The site on this target, a DUF2384 domain-containing protein from Alphaproteobacteria, is a mostly helical surface where nonpolar side chains lie among charged and polar ones. A binder has to cover the former without stranding the latter away from water. Here the binder is a nanobody, and residues are numbered sequentially along each chain. All structures and binding effects come from evaluating computer models, not from measurement.

Target: MLTKAINRIADLWSIKNSDLGAILGVSPASISQLRNGARELSPETKEFELAQYLARLFHSLDAMVGSDDRAAKSWLNTENRELQARPIDLLKTIRGLVACADYLDGYLGTN

Starting nanobody: EVQLLESGGGLVQPGGSLRLSCAASGRTSSTYAMGWFRQAPGKGREFVATIIHLVNYTYYGDSVKGRFTISRDNSKNTAYLQMNSLRAEDTAVYYCAAAGVVPPPRYREEDYDYWGQGTQVTVSS

Structure prediction before any mutation:
Amino acid sequence: MLTKAINRIADLWSIKNSDLGAILGVSPASISQLRNGARELSPETKEFELAQYLARLFHSLDAMVGSDDRAAKSWLNTENRELQARPIDLLKTIRGLVACADYLDGYLGTN
Amino acid sequence: EVQLLESGGGLVQPGGSLRLSCAASGRTSSTYAMGWFRQAPGKGREFVATIIHLVNYTYYGDSVKGRFTISRDNSKNTAYLQMNSLRAEDTAVYYCAAAGVVPPPRYREEDYDYWGQGTQVTVSS
């Protein structure tokens, strides 16, 4: 279930395999196998936990932009002055992932 | 195939509370997102709430935010909608819905693959 969700998120927002591999902390070979269906995310792994967080962040960003996929892609790939980086690059570290999540939560307000 | 069975609807006074349940059976791997829509007389279906338990995500329509809470018990494959501070405007048939895989969930009926038959909620003095 989560493997299919991550693959469709990457397709929908045109996330490059190199970026997705860096975000999930997996090798280029592993990300190729995940993308072609030869491998699935395992619940006992760190990459599964990172994938859960990425999917949650996807839903927050989708809500922020009102399901406008072009706006979501632009946000990910454009230097954000408050975050001082492109969000897609921040997602490649745990600290950057948390910073992006906090930014989106601040925009959406408390639920 | 997934079958959805709603329960918990009824008649309640303004300011009251109700809890709706939606039990899923069949291919539970096809319930990535579970949610609720409602349809008042003479109106189209309105998005109420959705939950994606696997990633700890919930989202609410503006008209119910702060008053309604969606939750899910994975051991029972059941979603719940706790409705507090009910108003006359909340009177509707409430439909449970489920979506198998992404893109999850848009706020539209067409994003959901499976539907319950609905349960009536009436808020009246």

Each step edits the template, the best-ranked design up to that point, and is compared with it. Residues of the target are labeled as such; all others are the binder's.

## Step 1: V55T, Y59M, P104N

In CDR2, V55 rests against target Q52, A55 and R56, and Y59 against target A63. P104 in CDR3 grazes target F58 and H59. The variant ranks far worse and has no reliable pose, so the template stays. Threonine keeps valine's shape but adds a hydroxyl that may be costly to bury, though any of the edits could be responsible.

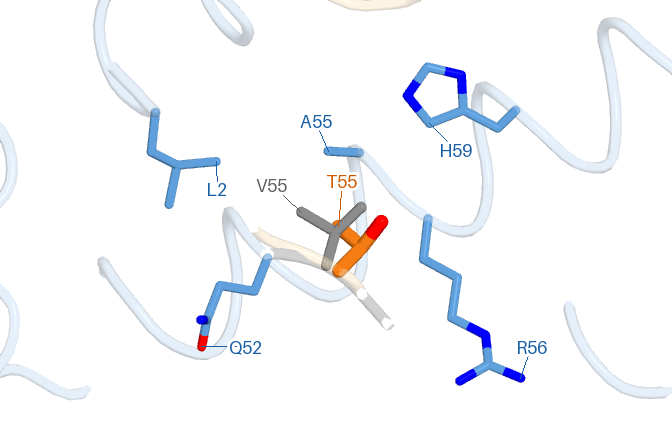
V55T laid onto the template's pose, with the old side chain gray, the new one orange and target residues, including Q52, A55 and R56, blue. Each close-up shows one of several predicted models, with close polar atoms joined by dashes; a bond that most other predictions lack is treated as absent in the text.

## Step 2: V101G, P104S, P105R

V101 contacts target K4, while the two prolines lightly touch target H59 and its surroundings. Predicted binding is much weaker, and the edits are dropped. The model cannot place the binder with confidence, perhaps because adding glycine and removing both prolines loosens CDR3.

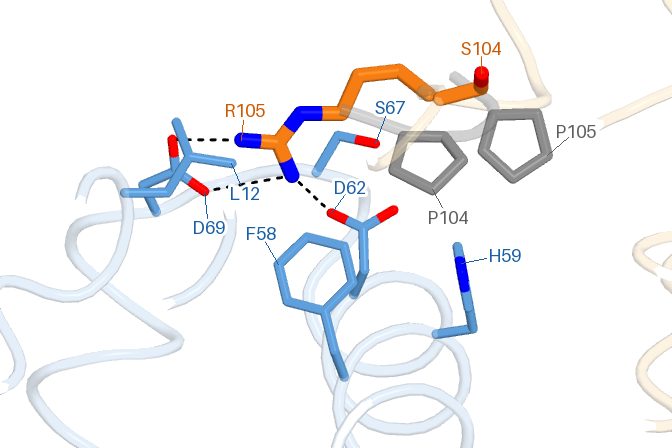
P104S and P105R near target F58, H59 and D62.

## Step 3: N56T, E110K

N56 makes a backbone hydrogen bond to target R56, and E110 has no lasting target contact. The pair ranks better and enters the template. T56 only brushes target R56, K110 makes no steady contact, and V101 gains target A5. These small shifts do not clearly explain the gain.

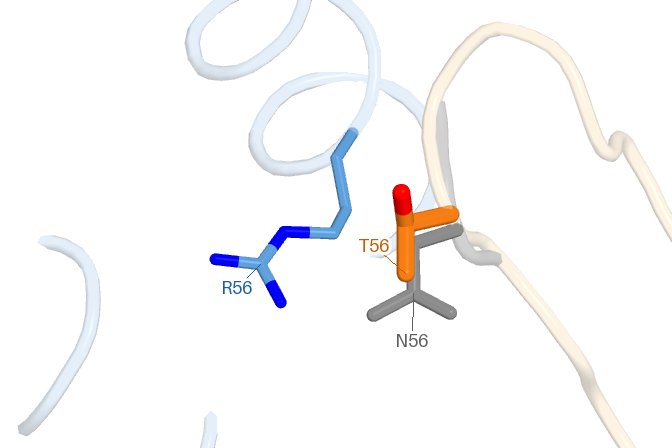
N56T beside target R56.

## Step 4: L54F, V101Y, Y107H

L54 lies against target M1 and L2, with a backbone hydrogen bond to target Q52. V101 covers target M1, K4 and A5, and Y107 hydrogen-bonds to the backbone of target G66. The modelled interface deteriorates sharply, and the template stands. No dependable pose emerges; the two added rings may crowd the start of the target's first helix.

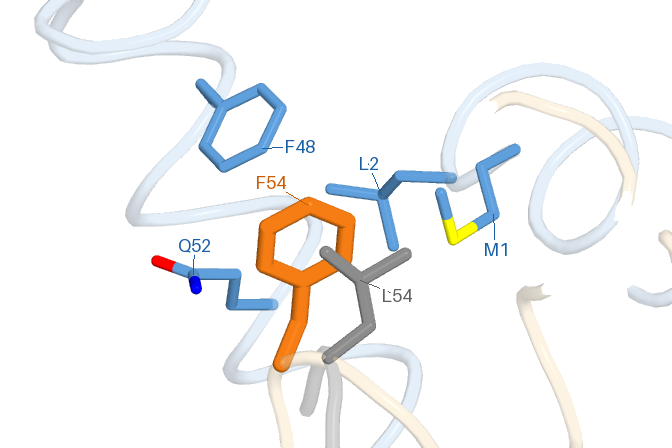
L54F near target M1, L2, F48 and Q52.

## Step 5: L54F, Y107F, R108K

L54 and Y107 start with the same contacts, and R108 grazes target S67. This combination ranks far worse and is discarded. F54 keeps target M1 and Q52 but loses target L2, V55 loses target A55, and neither F107 nor K108 holds a contact. The ring probably fits less well than leucine, and F107 lacks the hydroxyl that likely bonded to target G66.

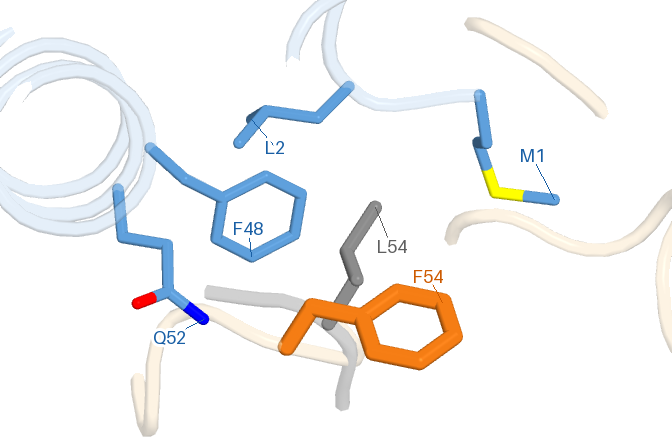
L54F with target M1, L2, F48 and Q52 around it.

## Step 6: T28L, L54G, P103F

T28 in CDR1 skims target M1, L54 sits against target M1 and L2, and P103 has no steady partner. The variant is predicted to bind far more weakly and is not kept. Its pose is uncertain, but stripping away the leucine plausibly removes a nonpolar anchor.

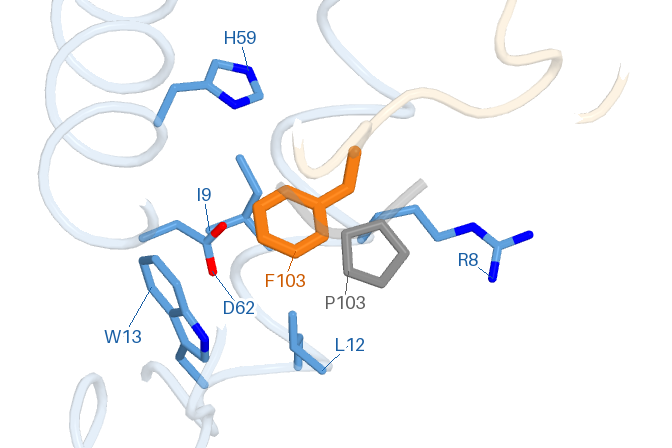
P103F laid onto the template's pose, near target R8, I9, L12 and W13.

## Step 7: Y32E, Y57H, R108N

Y32 in CDR1 contacts target M1 and A5 and hydrogen-bonds to target H59. Y57 lies along target R56, H59 and S60, and R108 is at the edge of target S67. The ranking is much worse, leaving the template unchanged. No credible pose is found, possibly because both tyrosines around target H59 go, one for a charge that is hard to bury.

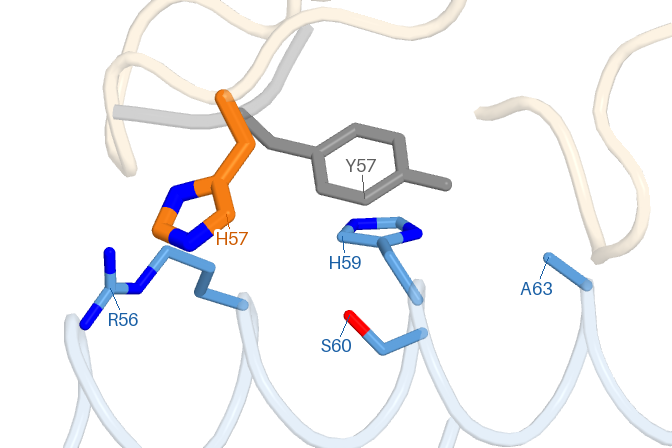
Y57H laid onto the template's pose, by target R56, H59 and S60.

## Step 8: P104I, P105A, R108K

P104 now contacts target I9 and L12, while P105 and R108 graze target H59 and S67, respectively. The modelled interface deteriorates greatly, and the edits are set aside. There is no trustworthy pose to explain why. Isoleucine is nonpolar like this patch, but its branching near the backbone may be awkward here.

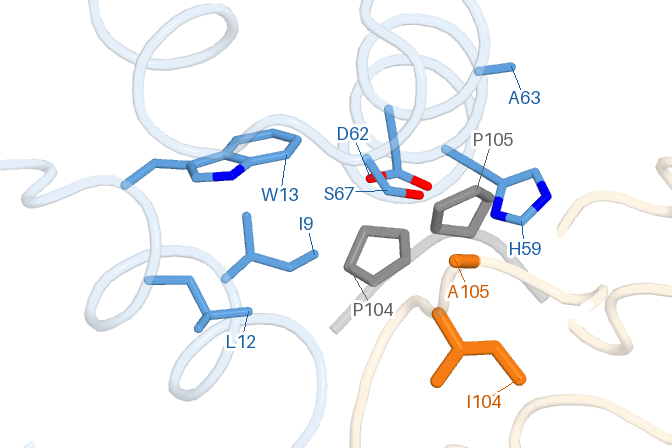
P104I and P105A near target I9, L12 and H59.

## Step 9: T56I, Y107P

T56 brushes target R56, and Y107 both touches and hydrogen-bonds to target G66. The result ranks far below the template, which stays. The pose shifts, neither new residue holds a contact, and L54, V55 and Y57 lose target L2, A55 and R56, respectively. Proline cannot supply tyrosine's hydrogen bond, so losing that tether may unsettle the whole binder.

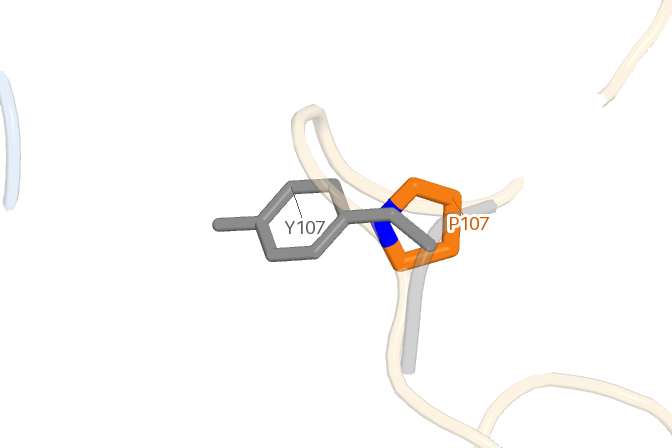
Y107P, with the old binder laid onto the new pose and no target residue close enough to draw.

## Step 10: V101D, P104M, R106S

V101 lies against target M1, K4 and A5, and P104 against target I9 and L12. R106, salt-bridged to target D62 and D69 in the starting model, no longer has a steady contact. The variant is predicted to bind more tightly and becomes the template.

D101 forms salt bridges with target K4 and R8. M104 keeps target I9 and L12 and adds target W13, H59 and D62, while S106 has no lasting partner. Charge pairing and methionine's long, flexible reach probably both help, though neither is tested alone.

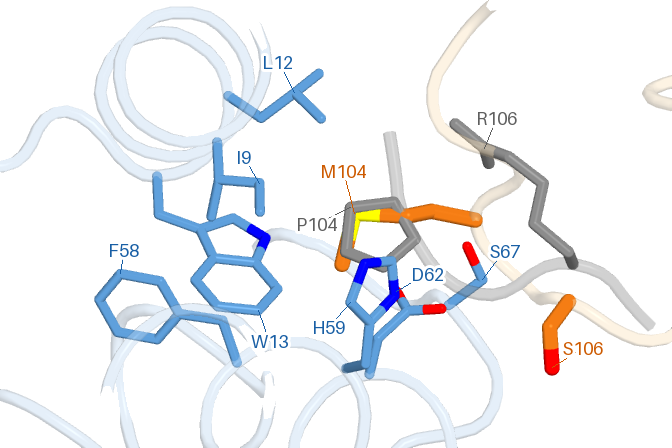
P104M and R106S, with target I9, L12, W13, H59 and D62.

## Step 11: I52T, Y57H, D101L

I52 and Y57 both lean on target H59, and D101 pairs with target K4 and R8. Predicted binding is far weaker, so the edits are dropped. The pose is unresolved, but leucine cannot form the salt bridges, and the smaller CDR2 residues likely cover target H59 less well.

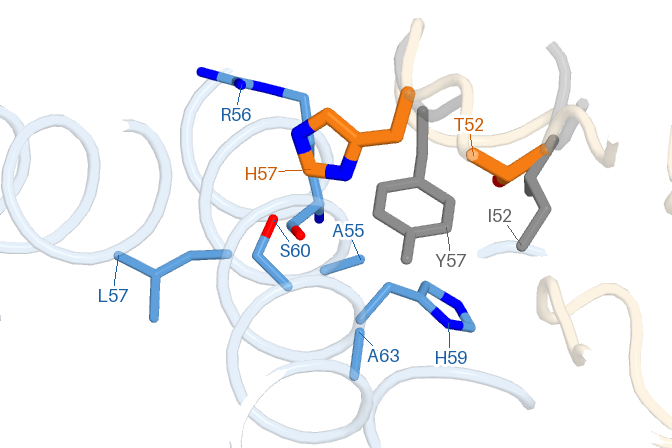
Y57H and I52T laid onto the template's pose, near target R56, H59 and S60.

## Step 12: V102F, P103I, P105G

V102 contacts target A5, P103 grazes target H59, and P105 rests on target S67. The modelled interface improves, and all three edits carry forward.

F102 spans target A5, R8, I9, L12 and F58, whereas I103 and G105 make only glancing contacts. D101 settles against target K4, and M104 trades target I9 and H59 for target S67. The ring's coverage of a largely nonpolar patch is the likeliest benefit, although loop reshaping may contribute. Evidently the prolines are not indispensable.

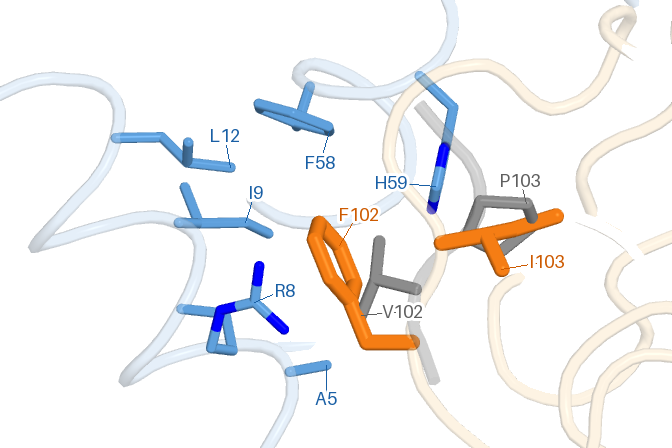
V102F and P103I by target A5, R8, I9, L12 and F58.

## Step 13: Y32F, V55E, Y59Q

Y32 contacts target M1 and A5 and hydrogen-bonds to target H59. V55 meets target Q52, A55 and R56, and Y59 meets target A63. The variant ranks far worse and is discarded, with no secure pose. Losing Y32's hydroxyl may matter, as may putting a charge against target A55, even with target R56 nearby.

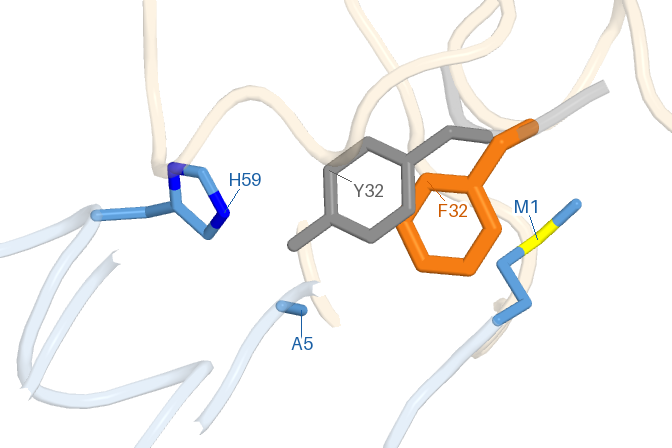
Y32F laid onto the template's pose, near target M1, A5 and H59.

## Step 14: V55F, T58A, D101I

V55 sits against target Q52, A55 and R56, T58 has no steady partner, and D101 is salt-bridged to target K4. The design is predicted to bind much more weakly, and the template holds. Its placement is uncertain, but phenylalanine may overfill valine's space while isoleucine forfeits the charge pair.

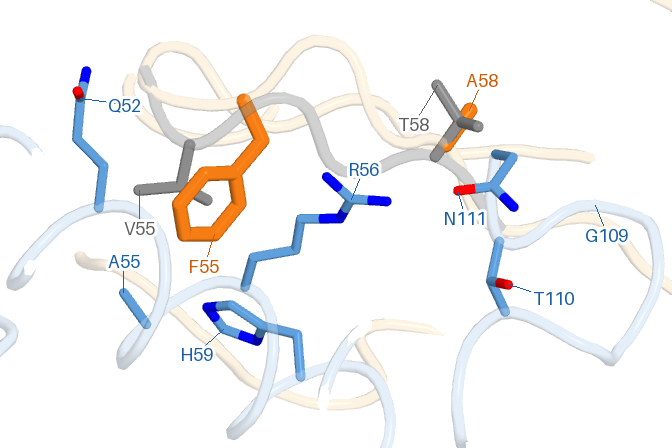
V55F and T58A laid onto the template's pose, near target Q52, A55 and R56.

## Step 15: I52H, L54E, V55N

These CDR2 side chains cover target H59 (I52), target M1 and L2 (L54), and target Q52, A55 and R56 (V55). The modelled interface deteriorates severely, and nothing is kept. No convincing pose remains, probably because three nonpolar contacts turn polar at once.

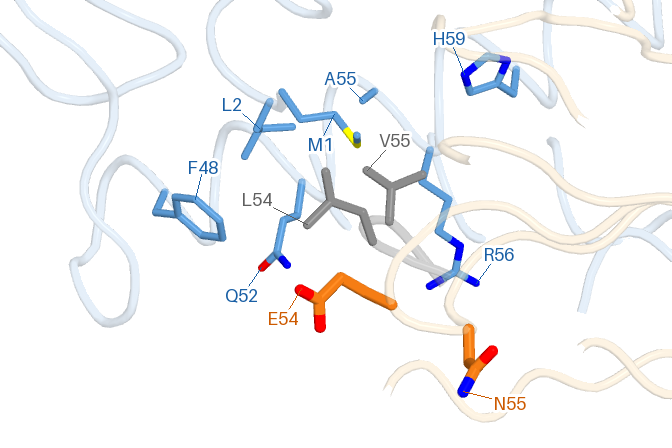
V55N and L54E laid onto the template's pose, near target M1, L2, Q52 and A55.

## Step 16: V55K, G100D, M104P

V55 has the same three partners, G100 skims target M1, and M104 now lies against target F58, S67 and D69. The variant ranks far worse and is rejected. Without a reliable pose the cause is unclear, but lysine may repel target R56, and proline gives up methionine's reach.

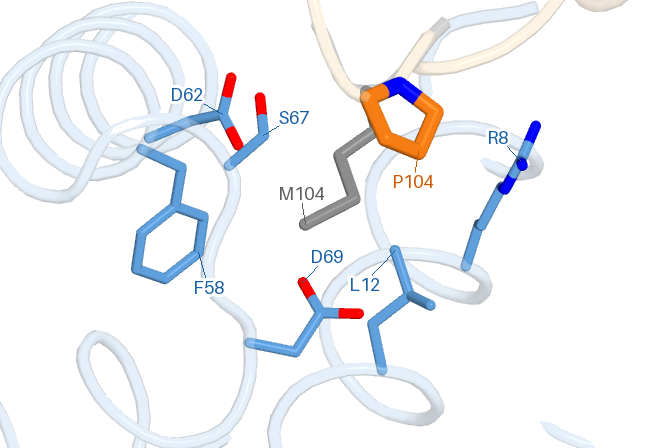
M104P near target F58, S67 and D69.

## Step 17: T56N, K110E, D111L

T56 grazes target R56, while K110 and D111 have no lasting target contact; the first two edits reverse step 3. The design ranks better and becomes the template.

The new residues add no direct contacts. M104 regains target I9, W13 and H59 and leaves target F58 and S67, and F102 also leaves target F58. L111 may act indirectly through CDR3's shape, but the contacts do not establish this.

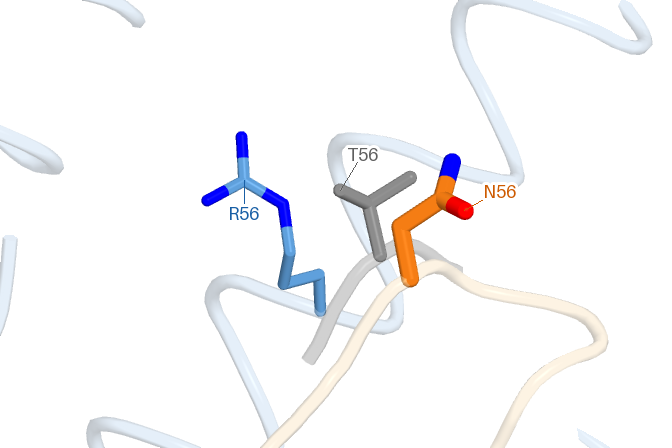
T56N beside target R56.

## The resulting design

The step 17 design is the best overall, ranking far better than the start, with a confidently predicted interface. It differs from the start by V101D, V102F, P103I, P104M, P105G, R106S and D111L, all in CDR3.

Final nanobody: EVQLLESGGGLVQPGGSLRLSCAASGRTSSTYAMGWFRQAPGKGREFVATIIHLVNYTYYGDSVKGRFTISRDNSKNTAYLQMNSLRAEDTAVYYCAAAGDFIMGSYREELYDYWGQGTQVTVSS

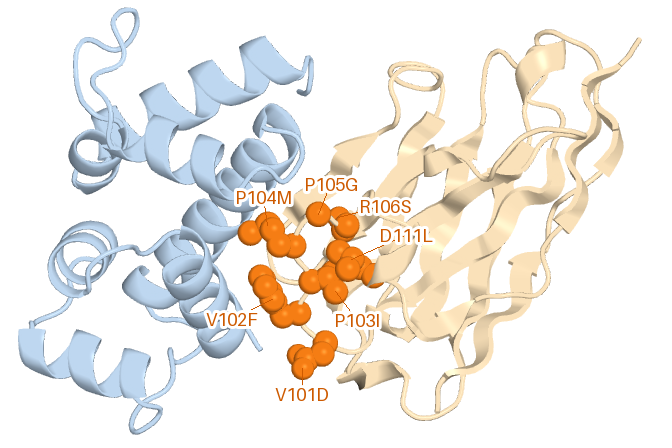
The whole final complex, with the target pale blue, the binder pale orange and side chains that differ from the start as orange spheres.

## What the target wants

In CDR3, the predictions favor an acid at 101 facing target K4, an aromatic ring at 102 over target A5, R8, I9 and L12, and a long, flexible nonpolar side chain at 104 reaching target L12 and W13. Tyrosine suits 107, where it hydrogen-bonds to target G66 and S67. In the final model, G105 adds a backbone hydrogen bond to target D62, and framework K65 bonds to the backbone of target L108.

Elsewhere, they favor keeping Y32, I52 and Y57 around target H59, Y59 on target A63, and the compact nonpolar L54 and V55 against target M1, L2, Q52 and A55. Positions 56 and 110 show no consistent preference.

The changes to avoid, by these predictions, are charged, polar or bulky residues at 54 and 55, a nonpolar replacement for D101, and loss of the contacting tyrosines. Because every step combines edits, each single-position preference remains an inference.